Designing a minibinder for phosphopantetheine adenylyltransferase

The target is phosphopantetheine adenylyltransferase, a bacterial enzyme of coenzyme A biosynthesis. Its sequence is: MIALYPGSFDPFTIGHEDIISRAAKTFDGLVVGISEDNAKDNFLNYEQRLNLAQVLFSSFSNIQISCFRGLTVDFAKELGAEIIVRGIRNVTDYESESQMAQLNKQLAPSVETIFLNSPDKYRSISSTLVRQIHLLDGDISSFVSPITKDFLLKLK

The binder has 67 residues arranged in two helices, and it starts as: DPLYERVKRPYLRIKKGLVKEYEKLVKEYKGSPELEEIAPEYEALFAVADNAFNAFEDAYDAWKAAQ

Structure prediction before any mutation:
Amino acid sequence: MIALYPGSFDPFTIGHEDIISRAAKTFDGLVVGISEDNAKDNFLNYEQRLNLAQVLFSSFSNIQISCFRGLTVDFAKELGAEIIVRGIRNVTDYESESQMAQLNKQLAPSVETIFLNSPDKYRSISSTLVRQIHLLDGDISSFVSPITKDFLLKLK
Amino acid sequence: DPLYERVKRPYLRIKKGLVKEYEKLVKEYKGSPELEEIAPEYEALFAVADNAFNAFEDAYDAWKAAQ
């Protein structure tokens, strides 16, 4: 059974890494789907996010990293993935992710969405806030792995 | 440009204060259910600051183009 974990990952956080490692141990294969971003002011372009993911997850033999555009369910069907995995940190995530999962089920009845709860220690972590801290020359060590931190510092 | 900097400097000071508050809450209350919404609350606070500064930048750019 192949699962898809889609996201922007701009950048990857230790919260993302936790979900990815748990999904890779649960399913026969995992595709980490990087949503392509056409916005001019992206923090990282899709190639940078792809390169970072390949380094971060190189130890997993069953993880494939891929970029996509358009509807997540269309990409899941293209991959033969029956499961979309999403992470849930809080009530706000649950409300928005449940609505998206309902729409995705209507669009592609053969694709199910499952949720993995983030452990309490990662629930306050957000890639949006990592971007804010990093752009202000703050310390992101508590929110990203050392590989991600070094990658971002080299881009400065 | 002194006019631009007179607005940009307080904006950055506000954001740096928000960063310090966020880091302190995450460190002090790690794993606390009371802080489940800390990330989206601080995302909203940063957005307020960014939206206000972006509005200023649009006005400044228009004024500068008219000179």
């Amino acid at each position: 059974m192949i699962a898809l974990y889609p996201g922007s990952f701009d950048p990857f956080t230790i919260g993302h890494e936790d979900i990815i490692s748990r999904a890779a141990k649960t399913f026969d294969g995992l595709v980490v789907g990087i949503s392509e971003d056409n916005a001019k002011d992206n923090f990282l372009n899709y190639e940078q996010r792809l390169n970072l993911a390949q380094v971060l997850f190189s130890s997993f033999s069953n993880i494939q990293i891929s970029c996509f555009r358009g509807l997540t369910v269309d990409f899941a069907k293209e991959l033969g993935a029956e499961i979309i995995v999403r992470g849930i940190r809080n009530v706000t995530d649950y409300e928005s992710e449940s609505q998206m999962a309902q729409l995705n089920k209507q669009l592609a009845p053969s694709v199910e969405t499952i949720f993995l709860n983030s452990p309490d220690k990662y629930r306050s972590i957000s890639s949006t806030l990592v971007r804010q801290i990093h752009l202000l020359d703050g310390d992101i060590s508590s929110f990203v792995s050392p590989i991600t931190k070094d990658f971002l510092l080299k881009l400065k | 440009d002194p006019l631009y900097e007179r607005v940009k400097r307080p904006y950055l000071r506000i954001k740096k204060g928000l960063v310090k508050e966020y880091e302190k809450l995450v460190k002090e209350y790690k794993g606390s259910p009371e802080l489940e919404e800390i990330a989206p609350e601080y995302e909203a606070l940063f957005a307020v600051a960014d939206n206000a500064f972006n509005a200023f930048e649009d006005a400044y750019d228009a004024w500068k183009a008219a000179q």

The site centres on a helical stretch of the target carrying T128, L129, Q132, I133 and L136. Nearby loops supply S124, S126, D139 and F143, and the site also takes in R123, N90 and T92. Every structure and every verdict on binding here is computed, and none has been measured. Each design is made from, and compared with, the best one so far, called the parent.

In the starting design, K15 on the binder's first helix hydrogen-bonds to target Q132 and rests against L136. True or false: K15->N would cost the binder some of its binding? True, and the predicted loss is large. The design cannot be placed on the target with confidence, so the parent stays. Asparagine can form hydrogen bonds, but it probably lacks both the reach to meet Q132 and the long hydrocarbon stem that lysine lays against L136.

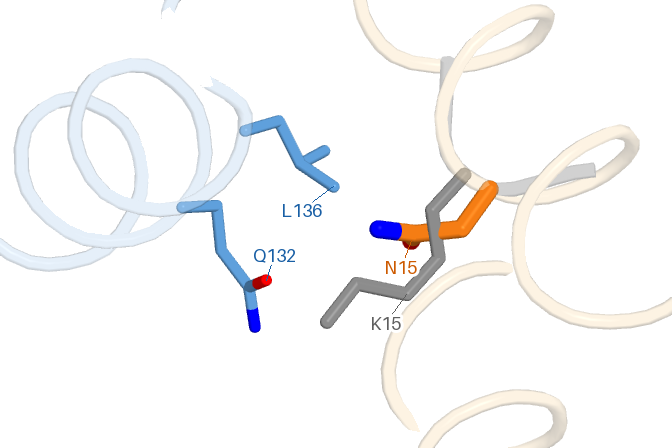
K15->N is laid onto the parent's pose near target Q132 and L136, with the old side chain in gray, the new one in orange and target residues in blue. Throughout, dashed lines are the polar contacts of just the one model drawn; the discussion ignores those that don't recur across predictions.

Binder Y22, also on the first helix, sits against target L129, I133 and F143 and hydrogen-bonds to the backbone of S124. Should we worry that Y22->W might wreck binding? Yes, binding is predicted to worsen greatly, and the substitution is dropped. No reliable bound arrangement emerges. Tryptophan is still aromatic, but its double ring may be too bulky for this space, and it has no hydroxyl.

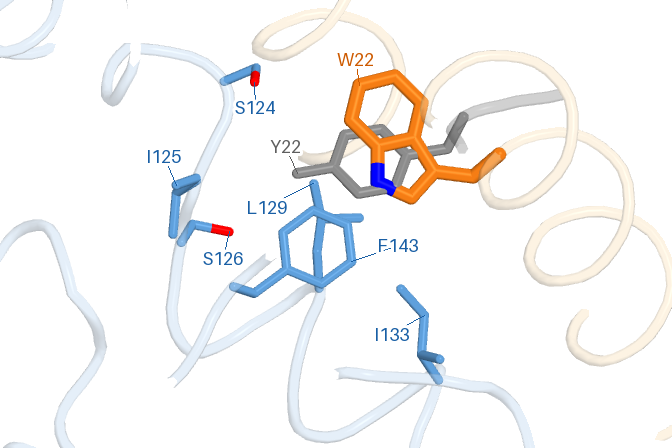
Y22->W is shown with target S124, I125, S126, L129, I133 and F143.

Y22->K puts a flexible, charged chain in place of the ring that touches target L129, I133 and F143. Is that an upgrade or a downgrade? A steep downgrade in predicted binding, so tyrosine stays. The modelled complex is too uncertain to read contacts from. A likely reason is that lysine gives up the ring's broad surface while bringing a charge to a hydrophobic patch.

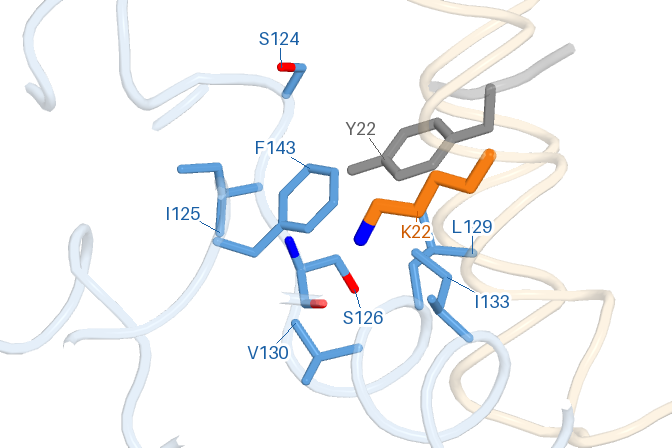
Y22->K is laid onto the parent's pose among target residues including S124, L129, I133 and F143.

P40, on the binder's second helix, only grazes target N90 and T92. After P40->K, how well does this binder bind? Far better than before, according to the prediction, and this design becomes the parent. K40 itself still only grazes the same residues, but contacts shift elsewhere. Binder V19 now meets target L136, binder E23 hydrogen-bonds to the backbone of target D139, and binder L35 settles against target S124. Meanwhile, binder Y22 loses its hydrogen bond to S124, and target N90 loses its bond to the backbone of binder E36 and its packing with binder E37. Proline restricts the backbone and cannot donate a helical hydrogen bond, so replacing it may let the second helix relax and seat the whole binder better. Whether lysine in particular matters is untested.

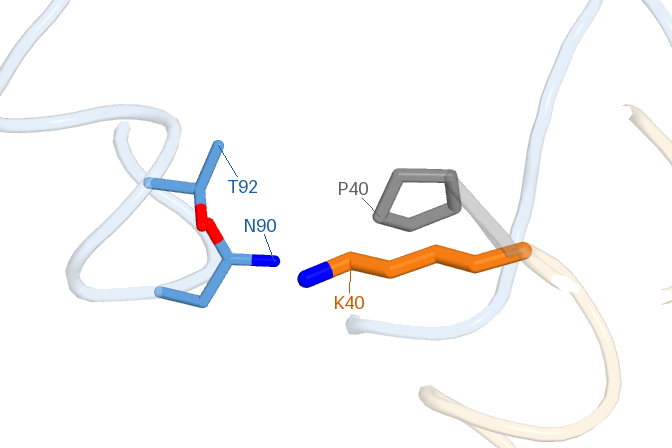
P40->K is shown beside target N90 and T92.

In this parent, E23 on the first helix has that hydrogen bond to the backbone of target D139. True or false: E23->L would weaken binding? False; it is predicted to gain binding, and the parent now carries P40->K + E23->L. L23 lies against target I133 and F143, which binder Y22 also touches. Covering more of this hydrophobic patch seems to be worth more than the polar contact given up.

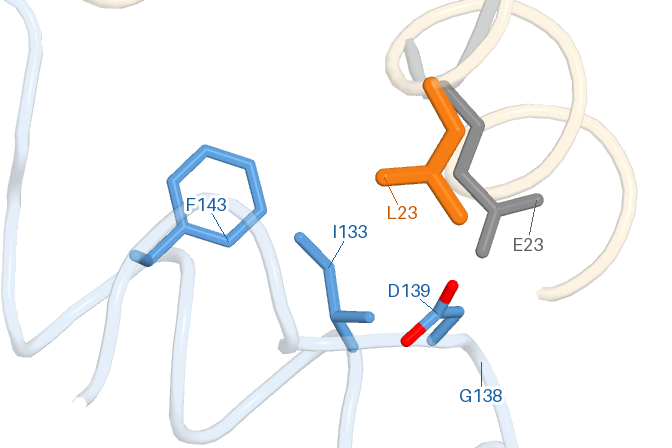
E23->L is shown with target I133, G138, D139 and F143.

Binder E5, near the start of the first helix, has no lasting contact with the target. Is there reason to fear that E5->D might spoil binding? No, predicted binding is about the same, and the parent is kept. D5 makes no lasting contact either. Shortening a side chain away from the interface while keeping its charge probably changes little that the target can sense.

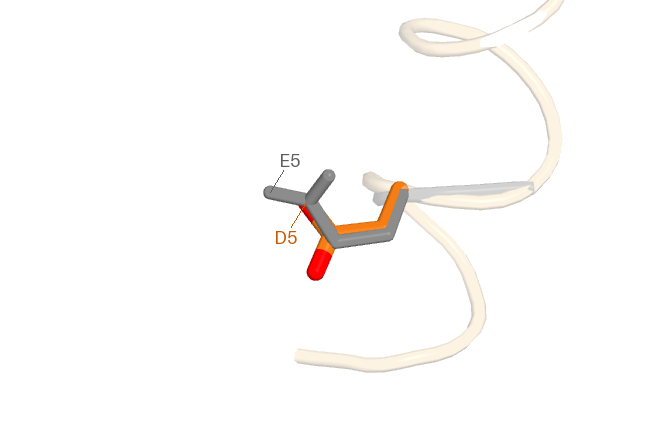
E5->D is shown with no target residue close enough to draw.

Binder L23 touches target I133 and F143. For binding, is L23->I a step up or a step down? A step down in the prediction, so leucine stays. I23 merely brushes target I133 and D139, and the packing against F143 is gone. The two side chains are the same size, but isoleucine branches closer to the backbone, which probably puts its bulk where it covers the patch less well.

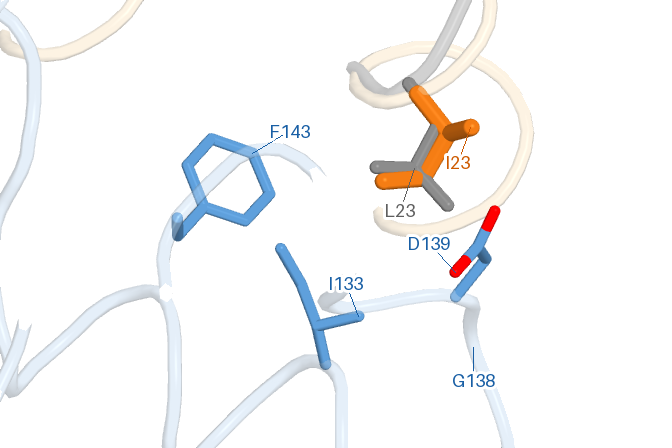
L23->I is shown with target I133, G138, D139 and F143.

Binder A66, at the far end of the second helix, makes no consistent contact with the target. How well does the binder hold after A66->L? About as well as before, by the prediction, and the substitution is not carried forward. L66 finds no partner on the target either. Extra hydrophobic surface presumably helps only where there is something for it to cover.

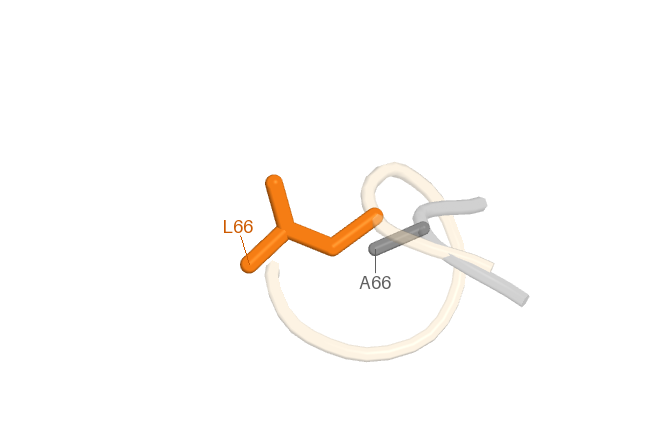
A66->L is shown with no target residue near enough to appear.

Binder K15 still hydrogen-bonds to target Q132 and leans on L136. True or false: K15->R would cost some binding? True; predicted binding falls sharply, and lysine is retained. The design has no dependable placement on the target. Since arginine keeps the positive charge, charge alone appears insufficient. Taken with the asparagine result, this suggests that the position depends on lysine's particular length and compact tip.

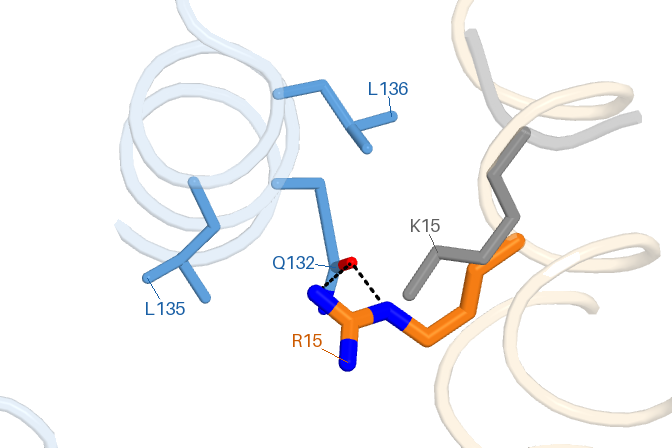
K15->R is shown with target Q132, L135 and L136.

V19, on the binder's first helix, nestles against target I133 and L136. Should we be concerned that V19->I might harm binding? Yes, binding is predicted to worsen, and valine stays. I19 touches the same residues, so the contacts do not explain the loss. One possibility is that the added carbon crowds an already close fit.

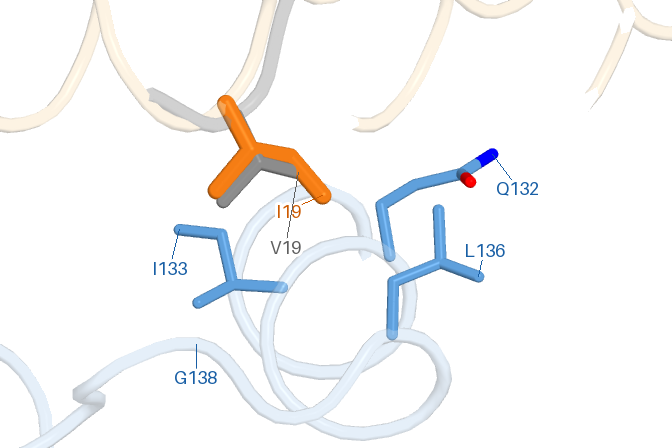
V19->I is shown with target Q132, I133, L136 and G138.

L35, on the binder's second helix, rests on target S124. Is the L35->R design an upgrade or a downgrade? A predicted downgrade, which leaves the parent unchanged. R35 makes only glancing contact with S124. Although serine is polar, what it seems to offer here is a small surface to pack against, which compact leucine may cover better than a long, mobile, charged chain.

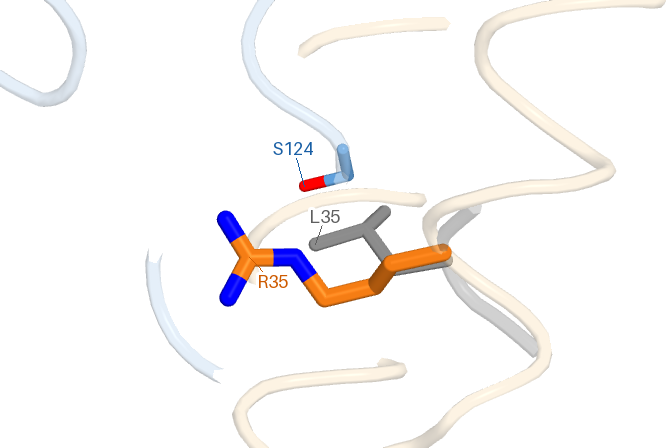
L35->R is shown beside target S124.

Binder F46, midway along the second helix, lies against target L129 and Q132. After F46->L, how well does this binder bind? It is expected to bind less well, so phenylalanine is kept. L46 holds on to Q132 but loses L129. Leucine preserves the hydrophobic character, but spanning both target residues apparently takes the longer, broader ring.

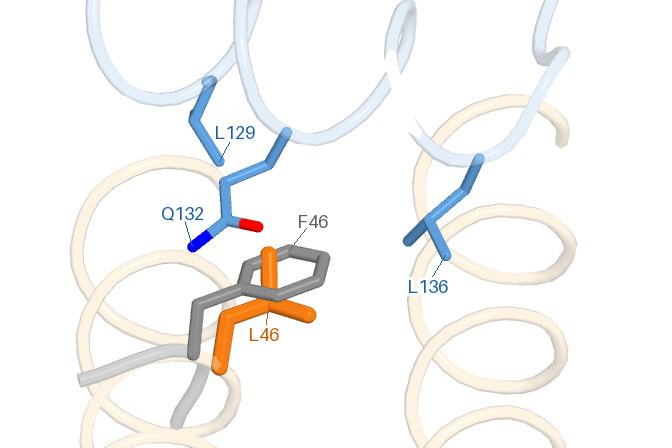
F46->L is shown with target L129, Q132 and L136.

A turn further along, binder D50 hydrogen-bonds to target Q132. True or false: D50->E would give up some binding? True, a great deal of it in the prediction, and aspartate stays. E50 loses the hydrogen bond and hardly meets Q132. The charge is unchanged, so the likely cause is geometry: an extra methylene may carry the carboxylate out of position to accept the bond.

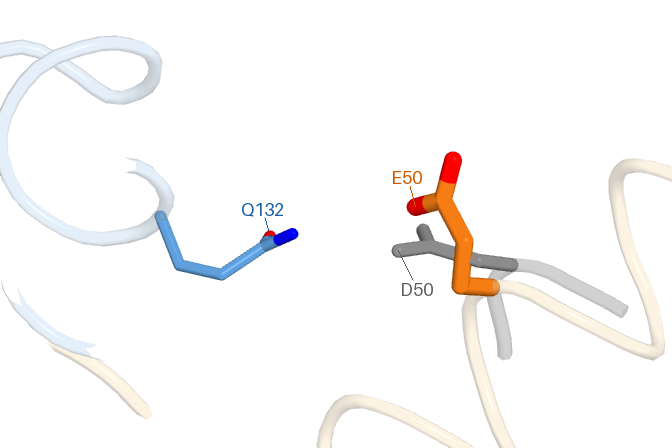
D50->E is shown beside target Q132.

In the present parent, binder Y22 contacts target L129, I133 and F143, without its original hydrogen bond. Should Y22->A make us uneasy about binding? Yes, predicted binding is far worse, and the design is set aside. It yields no trustworthy complex. Cutting the ring back to a methyl group probably leaves a gap over the hydrophobic patch, one that the neighbouring binder L23 cannot fill.

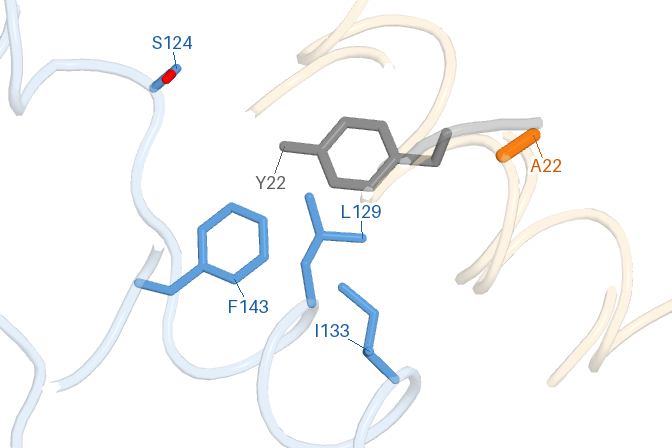
Y22->A is laid onto the parent's pose with target S124, L129, I133 and F143.

Binder E36, early in the second helix, hydrogen-bonds to target N90 and presses against N90 and R123. Does E36->G make for an upgrade or a downgrade? A downgrade in computed binding, so glutamate remains. G36 only skims target R123 and S124. Binder Y22 regains its hydrogen bond to the backbone of S124, but that does not make up the difference. The lost side-chain contacts probably matter, and glycine may also loosen the helix.

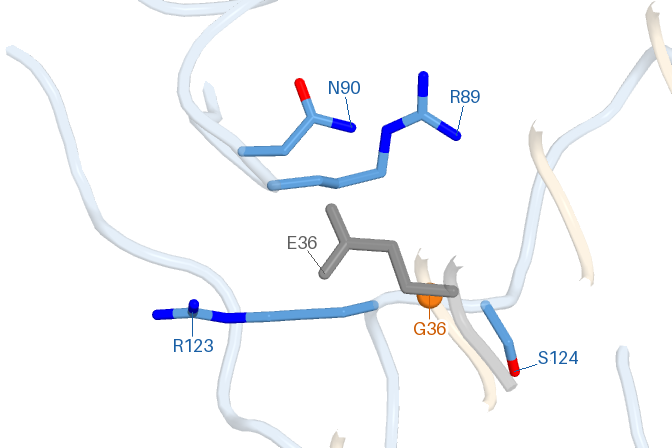
E36->G is shown with target R89, N90, R123 and S124.

Binder L35 sits against target S124, and L35->F puts an aromatic ring in its place. How well does the binder bind afterwards? Much less well, the prediction says, and the parent stands. The binder's position on the target becomes uncertain. The rigid ring may be too large for this spot. Together with the arginine result, this suggests that leucine's size and shape count, and that being hydrophobic is not enough.

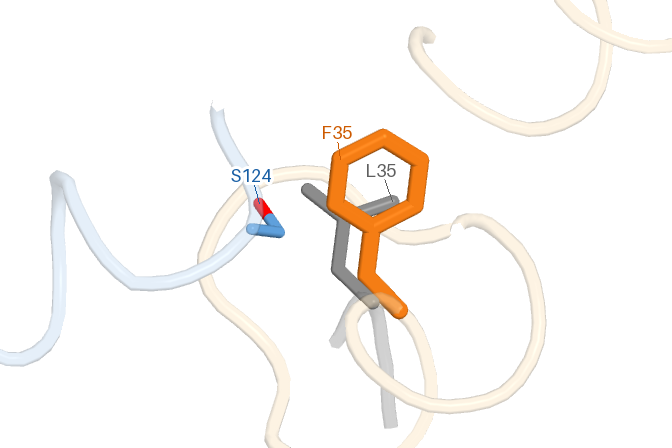
L35->F is shown beside target S124.

Y22->T swaps the binder ring that covers target L129, I133 and F143 for a small, branched side chain with a hydroxyl. True or false: this would cost binding? True; the predicted loss is large, and tyrosine is kept. No convincing bound arrangement is found. Threonine is probably too short to cover the patch. With tryptophan, lysine and alanine faring similarly, the position seems to need a ring of about tyrosine's size.

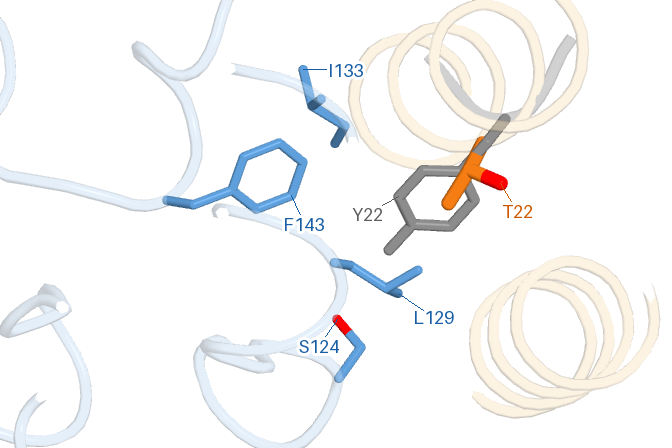
Y22->T is laid onto the parent's pose with target S124, L129, I133 and F143.

The best design overall is P40->K + E23->L. It is predicted to bind far better than the start, with a confidently modelled interface, and its sequence is: DPLYERVKRPYLRIKKGLVKEYLKLVKEYKGSPELEEIAKEYEALFAVADNAFNAFEDAYDAWKAAQ

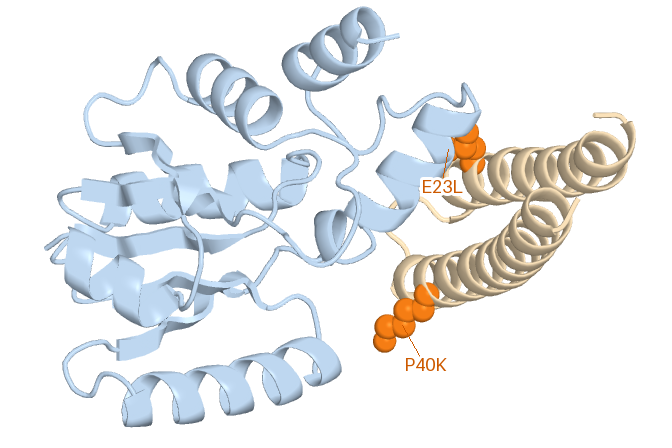
The whole final complex is shown with the target in pale blue, the binder in pale orange and the side chains from P40->K + E23->L as orange spheres.

What, then, does this target want from a binder? The predictions favor closely fitted hydrophobic cover over target L129, I133, L136 and F143. On the binder, that means tyrosine at 22, a small valine at 19, leucine at 23 in preference to glutamate or isoleucine, and a phenylalanine ring at 46. They also favor precisely sized hydrogen-bond partners for target Q132, namely binder K15 and D50. Toward the target's N90, R123 and S124, they favor leucine at binder position 35 and glutamate at 36, with lysine over proline at 40, probably for the sake of the helix. Binder K16, V26, A39 and E43 also touch the target, E43 through a hydrogen bond to S126, but their importance is untested.

The predictions argue against extra bulk at binder positions 19, 22 and 35, and against smaller side chains at 15, 22, 36 and 46. They also warn against assuming that a similar residue is a safe one at this interface, since K15->R and D50->E each keep their charge yet lose much of their predicted binding. The substitutions away from the interface, at 5 and 66, make little predicted difference.